The target is a methylated-DNA--[protein]-cysteine S-methyltransferase from Actinomycetota.

Target sequence: MVLVDGPVGQVFVAFNDAGICHVAAAAVVEEDPTRFAERHRRRFGRAVRPVGVPPPGLLPALRDGRGGGLPYDLTSVTAFARAVLRTALLIPPGEVRTYGWVAREIGSPAAVRAVGSALGRNPVPILVPCHRVVRSDGRIGDYAFGSAMKRRLLDNEASLS

Starting binder: LEEELEELEEKAEADAAKMVKIIKKYVKKGLIDAENENFINTVQDLVDLADAYEESGGDPKVLNWVKIAIEDLAKFLKSPADAKEFVREMLKLL

Folding the sequences together gives this model.
């Protein structure tokens, strides 16, 4: 993993030969690489080690909120969840879409609850922009790192546009 | 694990609850590699999709996702023969 500056503070980013597989806000793990590695082992069943060099394109993607060109390893989630996350990657910074929009885009408008669950288990938040998916009533909904961080991400991206 | 499966069964609609009962049977027989956090997450996705299928009155696009989720879950079976039988049992509920 690497520890790098993100749009709302530092982030831990884990990656392998297939791509980026895990992101956590550093604050959630008290900026401790050992705590991140423990979370990573529980979820992926394998070790992760610190490295000094971020993968190409990571830093610009974090600054610009544009992770769609990066390689991802999403094999830790279901095929349905991968379809949901790939759809979320289409949402530009400064824009939002509803959970219903995502369900319609993957061809399953009835599956809105399943979409919300899949977004909540996003292993690569911030880069795969699940924070850009909001409720149709205008409320922002839940987020992997809490609703306050989701609001900060959305506010920062609105100022970029 | 057993508490998480019990909660999913209780919250699920009729067809998804039957699927959870089958999953619990395979776990109790020791036929599933259930130690991975991804196992329970896969069961959750299956339950959510199966509930959506039932609530939609049988939307064929949601049905396709249910079948894919069953196949994803079958990857946690310890043997190919058990995985094949598991998929067959689950598909009979559809």
């Amino acid at each position: 993993m690497v520890l790098v500056d993100g749009p709302v503070g530092q982030v831990f980013v884990a990656f392998n030969d297939a791509g980026i597989c895990h992101v956590a806000a550093a604050a959630v793990v008290e900026e401790d690489p050992t705590r991140f590695a423990e979370r990573h082992r529980r979820r992926f069943g394998r070790a992760v080690r610190p490295v000094g060099v971020p993968p190409p394109g990571l830093l610009p993607a974090l600054r610009d909120g544009r992770g769609g060109g990066l390689p991802y390893d999403l094999t830790s989630v279901t095929a349905f969840a991968r379809a949901v996350l790939r759809t979320a990657l289409l949402i530009p910074p400064g824009e939002v879409r509803t959970y219903g929009w995502v369900a319609r885009e993957i061809g399953s408008p009835a599956a809105v609850r399943a979409v919300g669950s899949a977004l909540g288990r996003n292993p690569v938040p911030i880069l795969v922009p699940c924070h850009r998916v909001v409720r149709s009533d205008g409320r922002i909904g839940d987020y992997a790192f809490g609703s306050a961080m989701k609001r900060r991400l959305l506010d920062n991206e609105a100022s970029l546009s | 694990l057993e508490e998480e499966l019990e909660e999913l069964e209780e919250k699920a609609e009729a067809d998804a609850a039957k699927m959870v009962k089958i999953i619990k049977k395979y776990v109790k027989k020791g036929l599933i590699d259930a130690e991975n956090e991804n196992f329970i997450n896969t069961v959750q996705d299956l339950v959510d999709l199966a509930d959506a299928y039932e609530e939609s009155g049988g939307d064929p696009k949601v049905l396709n996702w249910v079948k894919i989720a069953i196949e994803d879950l079958a990857k946690f079976l310890k043997s190919p023969a058990d995985a094949k039988e598991f998929v067959r049992e689950m598909l009979k509920l559809l």

None of these binders has been made or tested, so every structure and every effect on binding is a prediction.

Q: Is the variant with binder replacements Asn38 to Asp, Leu49 to Glu and Val62 to Ile predicted to bind worse than the starting design?

A: Yes, far worse, so the start remains the running best. Leu49 lies against the target's Phe80 and Ala114. Glu49 gains a hydrogen bond to target Thr78 but leaves Ala114, and a charge beside Phe80 is probably costly. Asp38 loses a hydrogen bond to the target's Ser76 backbone, while Ile62 settles against target Ala110.

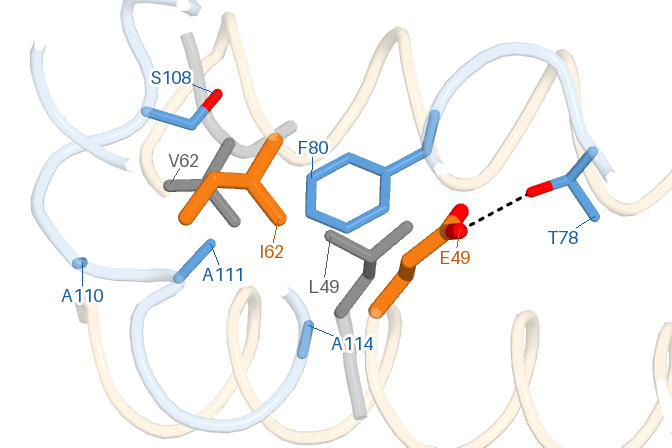
Leu49 to Glu and Val62 to Ile near target Thr78, Phe80, Ala110 and Ala114, with old side chains gray, new ones orange and target residues blue. These views use one predicted model apiece and draw its polar contacts as dashes; the discussion ignores those that don't recur across predictions.

Q: In what direction, if any, would Leu49 to Lys and Glu55 to Arg move predicted binding?

A: Sharply downward. No reliable bound structure emerges, so there are no new contacts to inspect. Glu55 has no consistent partner in the starting design, which casts suspicion on putting another charge where Leu49 meets the target's nonpolar Phe80 and Ala114.

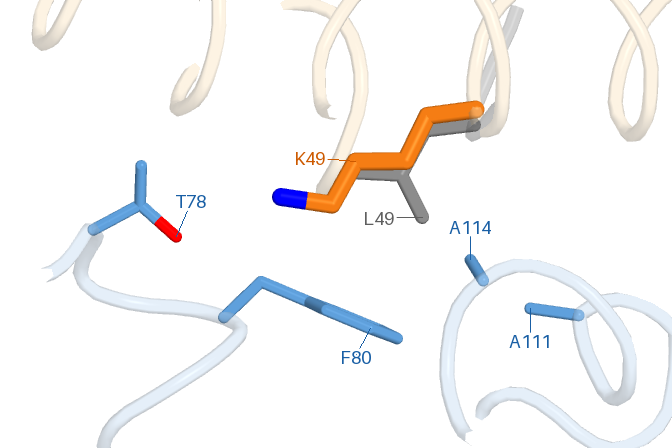
Leu49 to Lys beside target Thr78, Phe80, Ala111 and Ala114.

Q: Do Leu8 to Ile and Asp33 to Pro disrupt the modelled association with the target?

A: No, they promote it, and both enter the running best. Neither position holds a lasting contact before or after. Elsewhere, binder Glu37 gains a salt bridge to target Arg42, and binder Asn38 trades its hydrogen bond with target Ser76 for bonds with Arg43. Proline may stiffen the loop leading into the binder's third helix, though the benefit could come from either replacement.

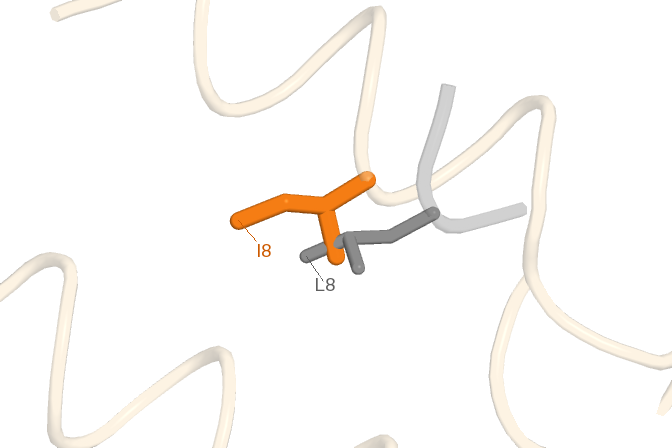
Leu8 to Ile, with no target residue near enough to draw.

Q: Do Asn36 to Trp and Asn41 to Arg do anything to predicted binding at all?

A: Yes, they weaken it, and neither is kept. Asn36 rests on target Arg43, whereas the bulky Trp36 only grazes Arg42. Arg41 preserves contact with target Arg121 but brings its positive charge close to Arg43, where repulsion is plausible. Binder Glu37 and Asn38 also lose their backbone-to-backbone hydrogen bonds with the target.

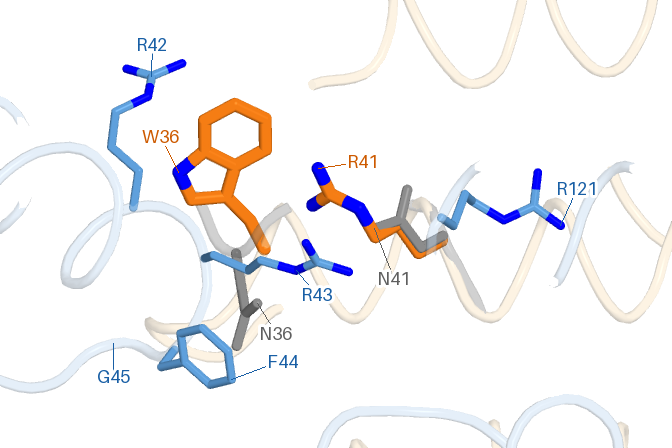
Asn41 to Arg and Asn36 to Trp near target Arg42, Arg43 and Arg121.

Q: Is the variant with Ala52 to Asp, Leu63 to Lys and Asp72 to Glu expected to bind worse than the running best?

A: No, they're comparable, and the running best stands. Ala52 hardly reaches the target, but Asp52 hydrogen-bonds to its backbone at Arg113 and Ala114. Glu72 keeps Asp72's bond to the target's Ala79 backbone and adds a salt bridge to Arg82. Position 63 stays out of contact. These gains may be offset by binder Asn38 losing contacts with target Arg43.

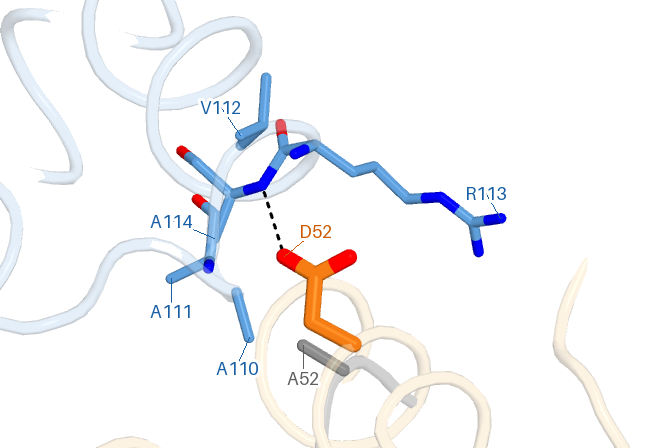
Ala52 to Asp beside the target stretch from Ala110 to Ala114.

Q: Which way, if any, would Asn36 to Gln, Glu37 to Tyr and Trp65 to Leu move computed binding?

A: Far downward. Trp65, in the binder's fourth helix, covers target Ala79, Phe80 and Ala83 and hydrogen-bonds to Ser108. The smaller leucine has no side-chain donor and reaches only Phe80. Tyr37 loses Glu37's salt bridge and backbone bond to target Arg42, and Gln36 lets go of Arg43. With two parts of the interface eroded, the blame cannot be apportioned.

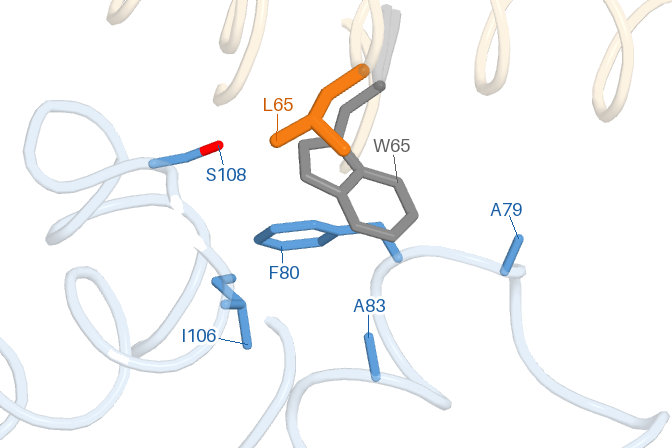
Trp65 to Leu among target Ala79, Phe80, Ala83 and Ser108.

Q: Do Asn38 to Tyr, Thr42 to Ala and Trp65 to Leu disrupt the predicted association?

A: Yes, severely. Tyr38 lies along the target from Ser76 to Thr78, abandoning Asn38's hydrogen bonds with Arg43, and binder Glu37 loses its contacts too. Ala42 only brushes target Thr78, which the threonine presses against. Leu65 meets target Phe80 and Ser108, but again lacks tryptophan's breadth and its hydrogen bond.

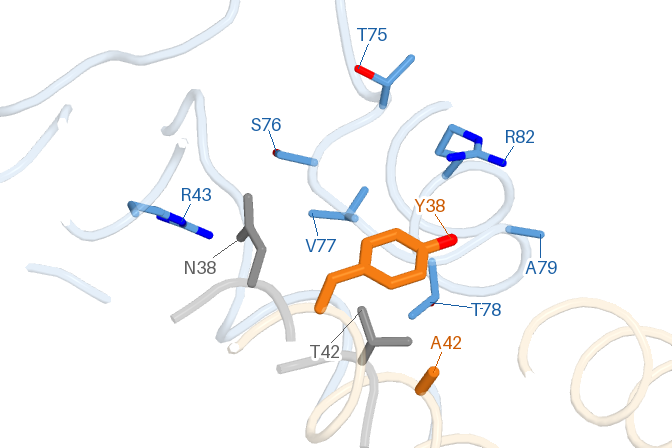
Asn38 to Tyr and Thr42 to Ala near target Arg43, Ser76, Val77 and Thr78.

Q: Do Glu37 to Asp, Asp45 to Glu and Ser56 to Asn have any effect on modelled binding?

A: Yes, they weaken it greatly. Asp37 keeps the salt bridge to target Arg42 but not the backbone bond, and binder Asn38 loses contacts with target Arg43. Glu45 still hydrogen-bonds to target Thr78, yet it now touches Phe80 and gives up Asp45's salt bridge to Arg121. Asn56 gains a closer contact with target Ala110. Both acids keep their charge, which suggests that side-chain length matters as well.

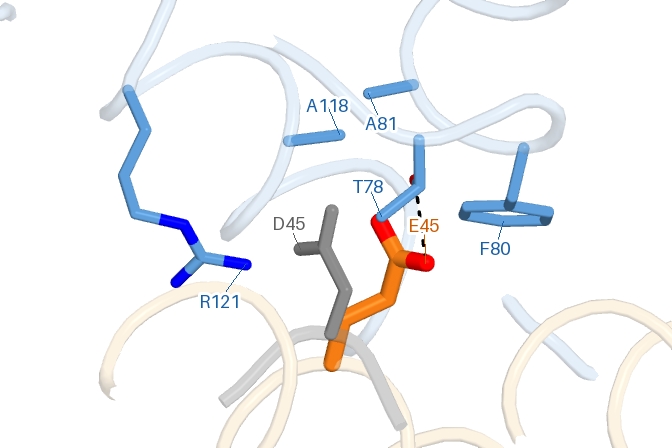
Asp45 to Glu among target Thr78, Phe80 and Arg121.

Q: Is the variant with Glu37 to Asn, Asp59 to Glu and Trp65 to Tyr predicted to bind worse than the running best?

A: Yes, much worse. Tyr65 is aromatic, but of tryptophan's partners on the target it keeps only Phe80, so a single ring seems too small for this surface. Neutral Asn37 touches target Arg42 without the salt bridge or backbone bond. Glu59 meets target Pro109, where Asp59 skims Ala110.

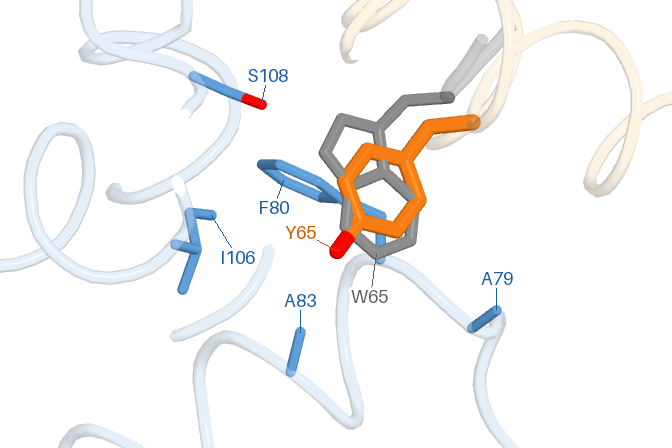
Trp65 to Tyr beside target Ala79, Phe80, Ala83 and Ser108.

Q: In what direction, if any, would Glu37 to Tyr and Glu55 to Arg move expected binding?

A: Downward. In the running best, Glu37 forms a salt bridge with target Arg42 and Glu55 forms one with target Arg113. Both are lost: Tyr37 retains only contact with Arg43, and Arg55 scarcely meets Arg113. Binder Asn38 also sheds its hydrogen bonds to the target's Arg43. This arginine-rich surface appears to prefer acids at these positions.

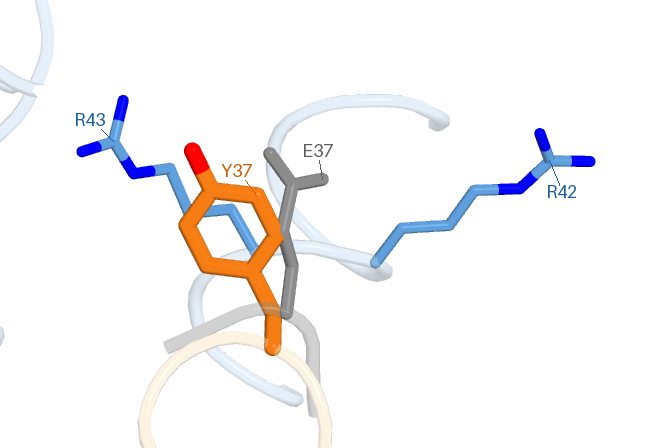
Glu37 to Tyr next to target Arg42 and Arg43.

Q: Do Leu49 to Phe, Glu55 to Arg and Ile68 to Ser disrupt the computed association?

A: Yes, drastically, and the bound arrangement is too uncertain to read. Phenylalanine is nonpolar but may be too bulky for leucine's place against target Phe80 and Ala114. Arg55 also removes the acid that pairs with target Arg113, and Ser68 puts a polar group near target Ala79. Any of these could contribute.

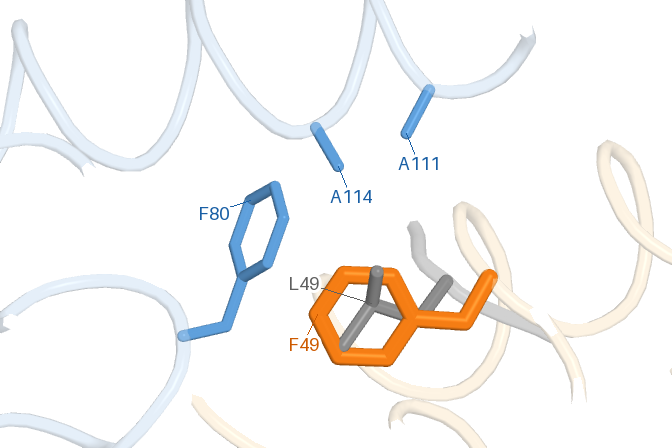
Leu49 to Phe beside target Phe80, Ala111 and Ala114.

Q: Do Glu13 to Gly, Ile23 to Thr and Ala50 to Arg do anything to predicted binding?

A: Yes, they strengthen it, and all three join the running best. None of these positions is in sustained contact with the target, before or after, so the contacts do not explain the gain.

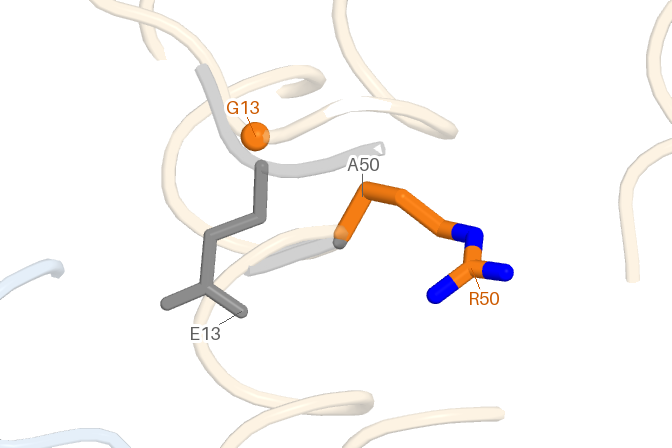
Glu13 to Gly and Ala50 to Arg, with no target residue within drawing range.

Q: Is the variant with Ala14 to Glu and Asn36 to Thr modelled to bind worse than the running best?

A: Yes, worse, and it is set aside. Asn36 now nestles against target Arg43 and Phe44, while Thr36 only brushes Arg42 and Arg43. Position 14, in the binder's second helix, stays clear of the target. The cost could come from the looser loop contact or from an effect of Glu14 within the binder.

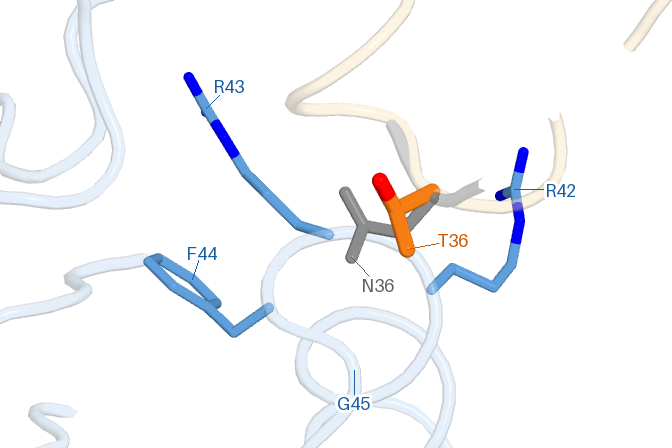
Asn36 to Thr near target Arg42, Arg43, Phe44 and Gly45.

Q: Which way, if any, would Glu37 to Asp, Asp45 to Ala and Asp72 to Pro move predicted binding?

A: Steeply downward. Ala45 can neither hydrogen-bond to target Thr78 nor pair with Arg121. Pro72 loses Asp72's hold on target Thr78 and Ala79, and proline may also distort the fourth helix. Asp37 forms a salt bridge with target Arg42 but loses the backbone bond, and binder Asn36 slips off target Arg43 and Phe44.

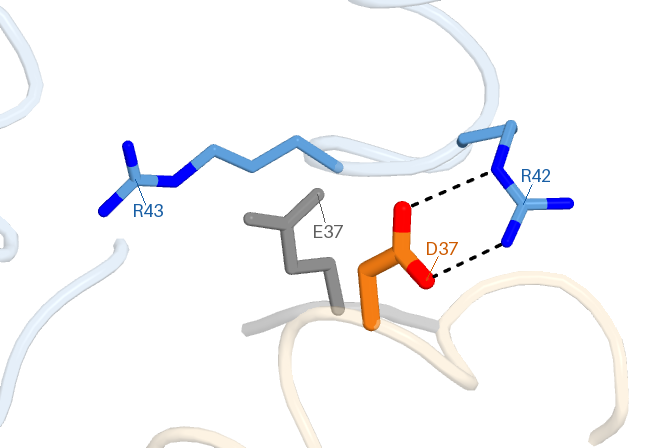
Glu37 to Asp beside target Arg42 and Arg43.

Q: Do Leu1 to Ser, Asn36 to Thr and Ile68 to Leu disrupt the modelled association?

A: No, they promote it, and all three are carried forward. Leu68 sits against target Ala79, which Ile68 hardly reaches, plausibly extending the nonpolar contact beside binder Trp65. Position 1 stays away from the target. Thr36 again makes only glancing contacts, here with target Arg42 through Gly45. Since it appears in both a losing and a winning variant, the accompanying replacements probably decide the outcome.

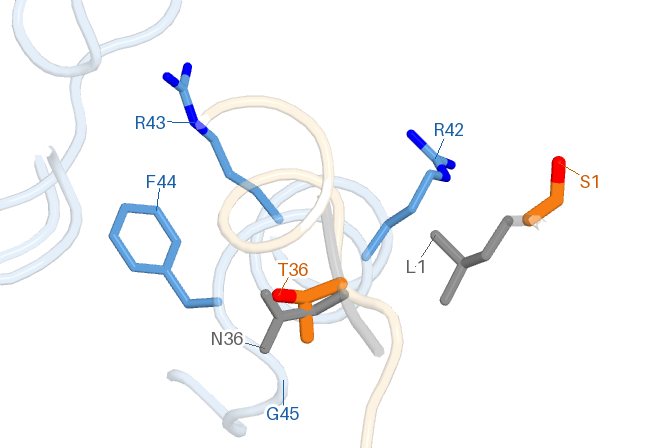
Asn36 to Thr and Leu1 to Ser, with target Arg42 through Gly45 drawn.

This variant is the best overall, with a confidently modelled interface and far better predicted binding than the start. It carries Ser1, Ile8, Gly13, Thr23, Pro33, Thr36, Arg50 and Leu68.

Final binder: SEEELEEIEEKAGADAAKMVKITKKYVKKGLIPAETENFINTVQDLVDLRDAYEESGGDPKVLNWVKLAIEDLAKFLKSPADAKEFVREMLKLL

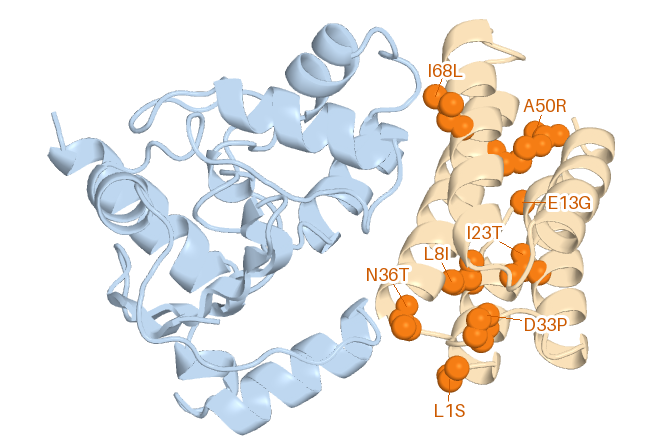
The final complex, with the target pale blue, the binder pale orange and side chains that differ from the start as orange spheres.

The predictions favor a nonpolar center on the binder's third and fourth helices: Leu49 against target Phe80 and Ala114, Leu68 against Ala79, and the broad ring of Trp65 across Ala79, Phe80 and Ala83, with its hydrogen bond to Ser108.

Around that center they favor acids and hydrogen-bonding groups. Binder Glu37 and Asn38 hold target Arg42 and Arg43, binder Asp45 links target Thr78 and Arg121, binder Asp48 engages target Ser117 and Arg121, and binder Glu55 pairs with target Arg113. At binder position 72, either Asp or Glu can bond to the target's Ala79 backbone.

Because every replacement is made alongside others, the cautions are inferences. The predictions argue against charge or extra bulk at binder position 49, smaller side chains at 65, arginine at 41 or 55, proline at 72, and changes to Glu37, Asn38 or Asp45, even conservative ones. They favor exploring positions outside the interface too, since predicted binding can improve while the main contacting side chains stay the same.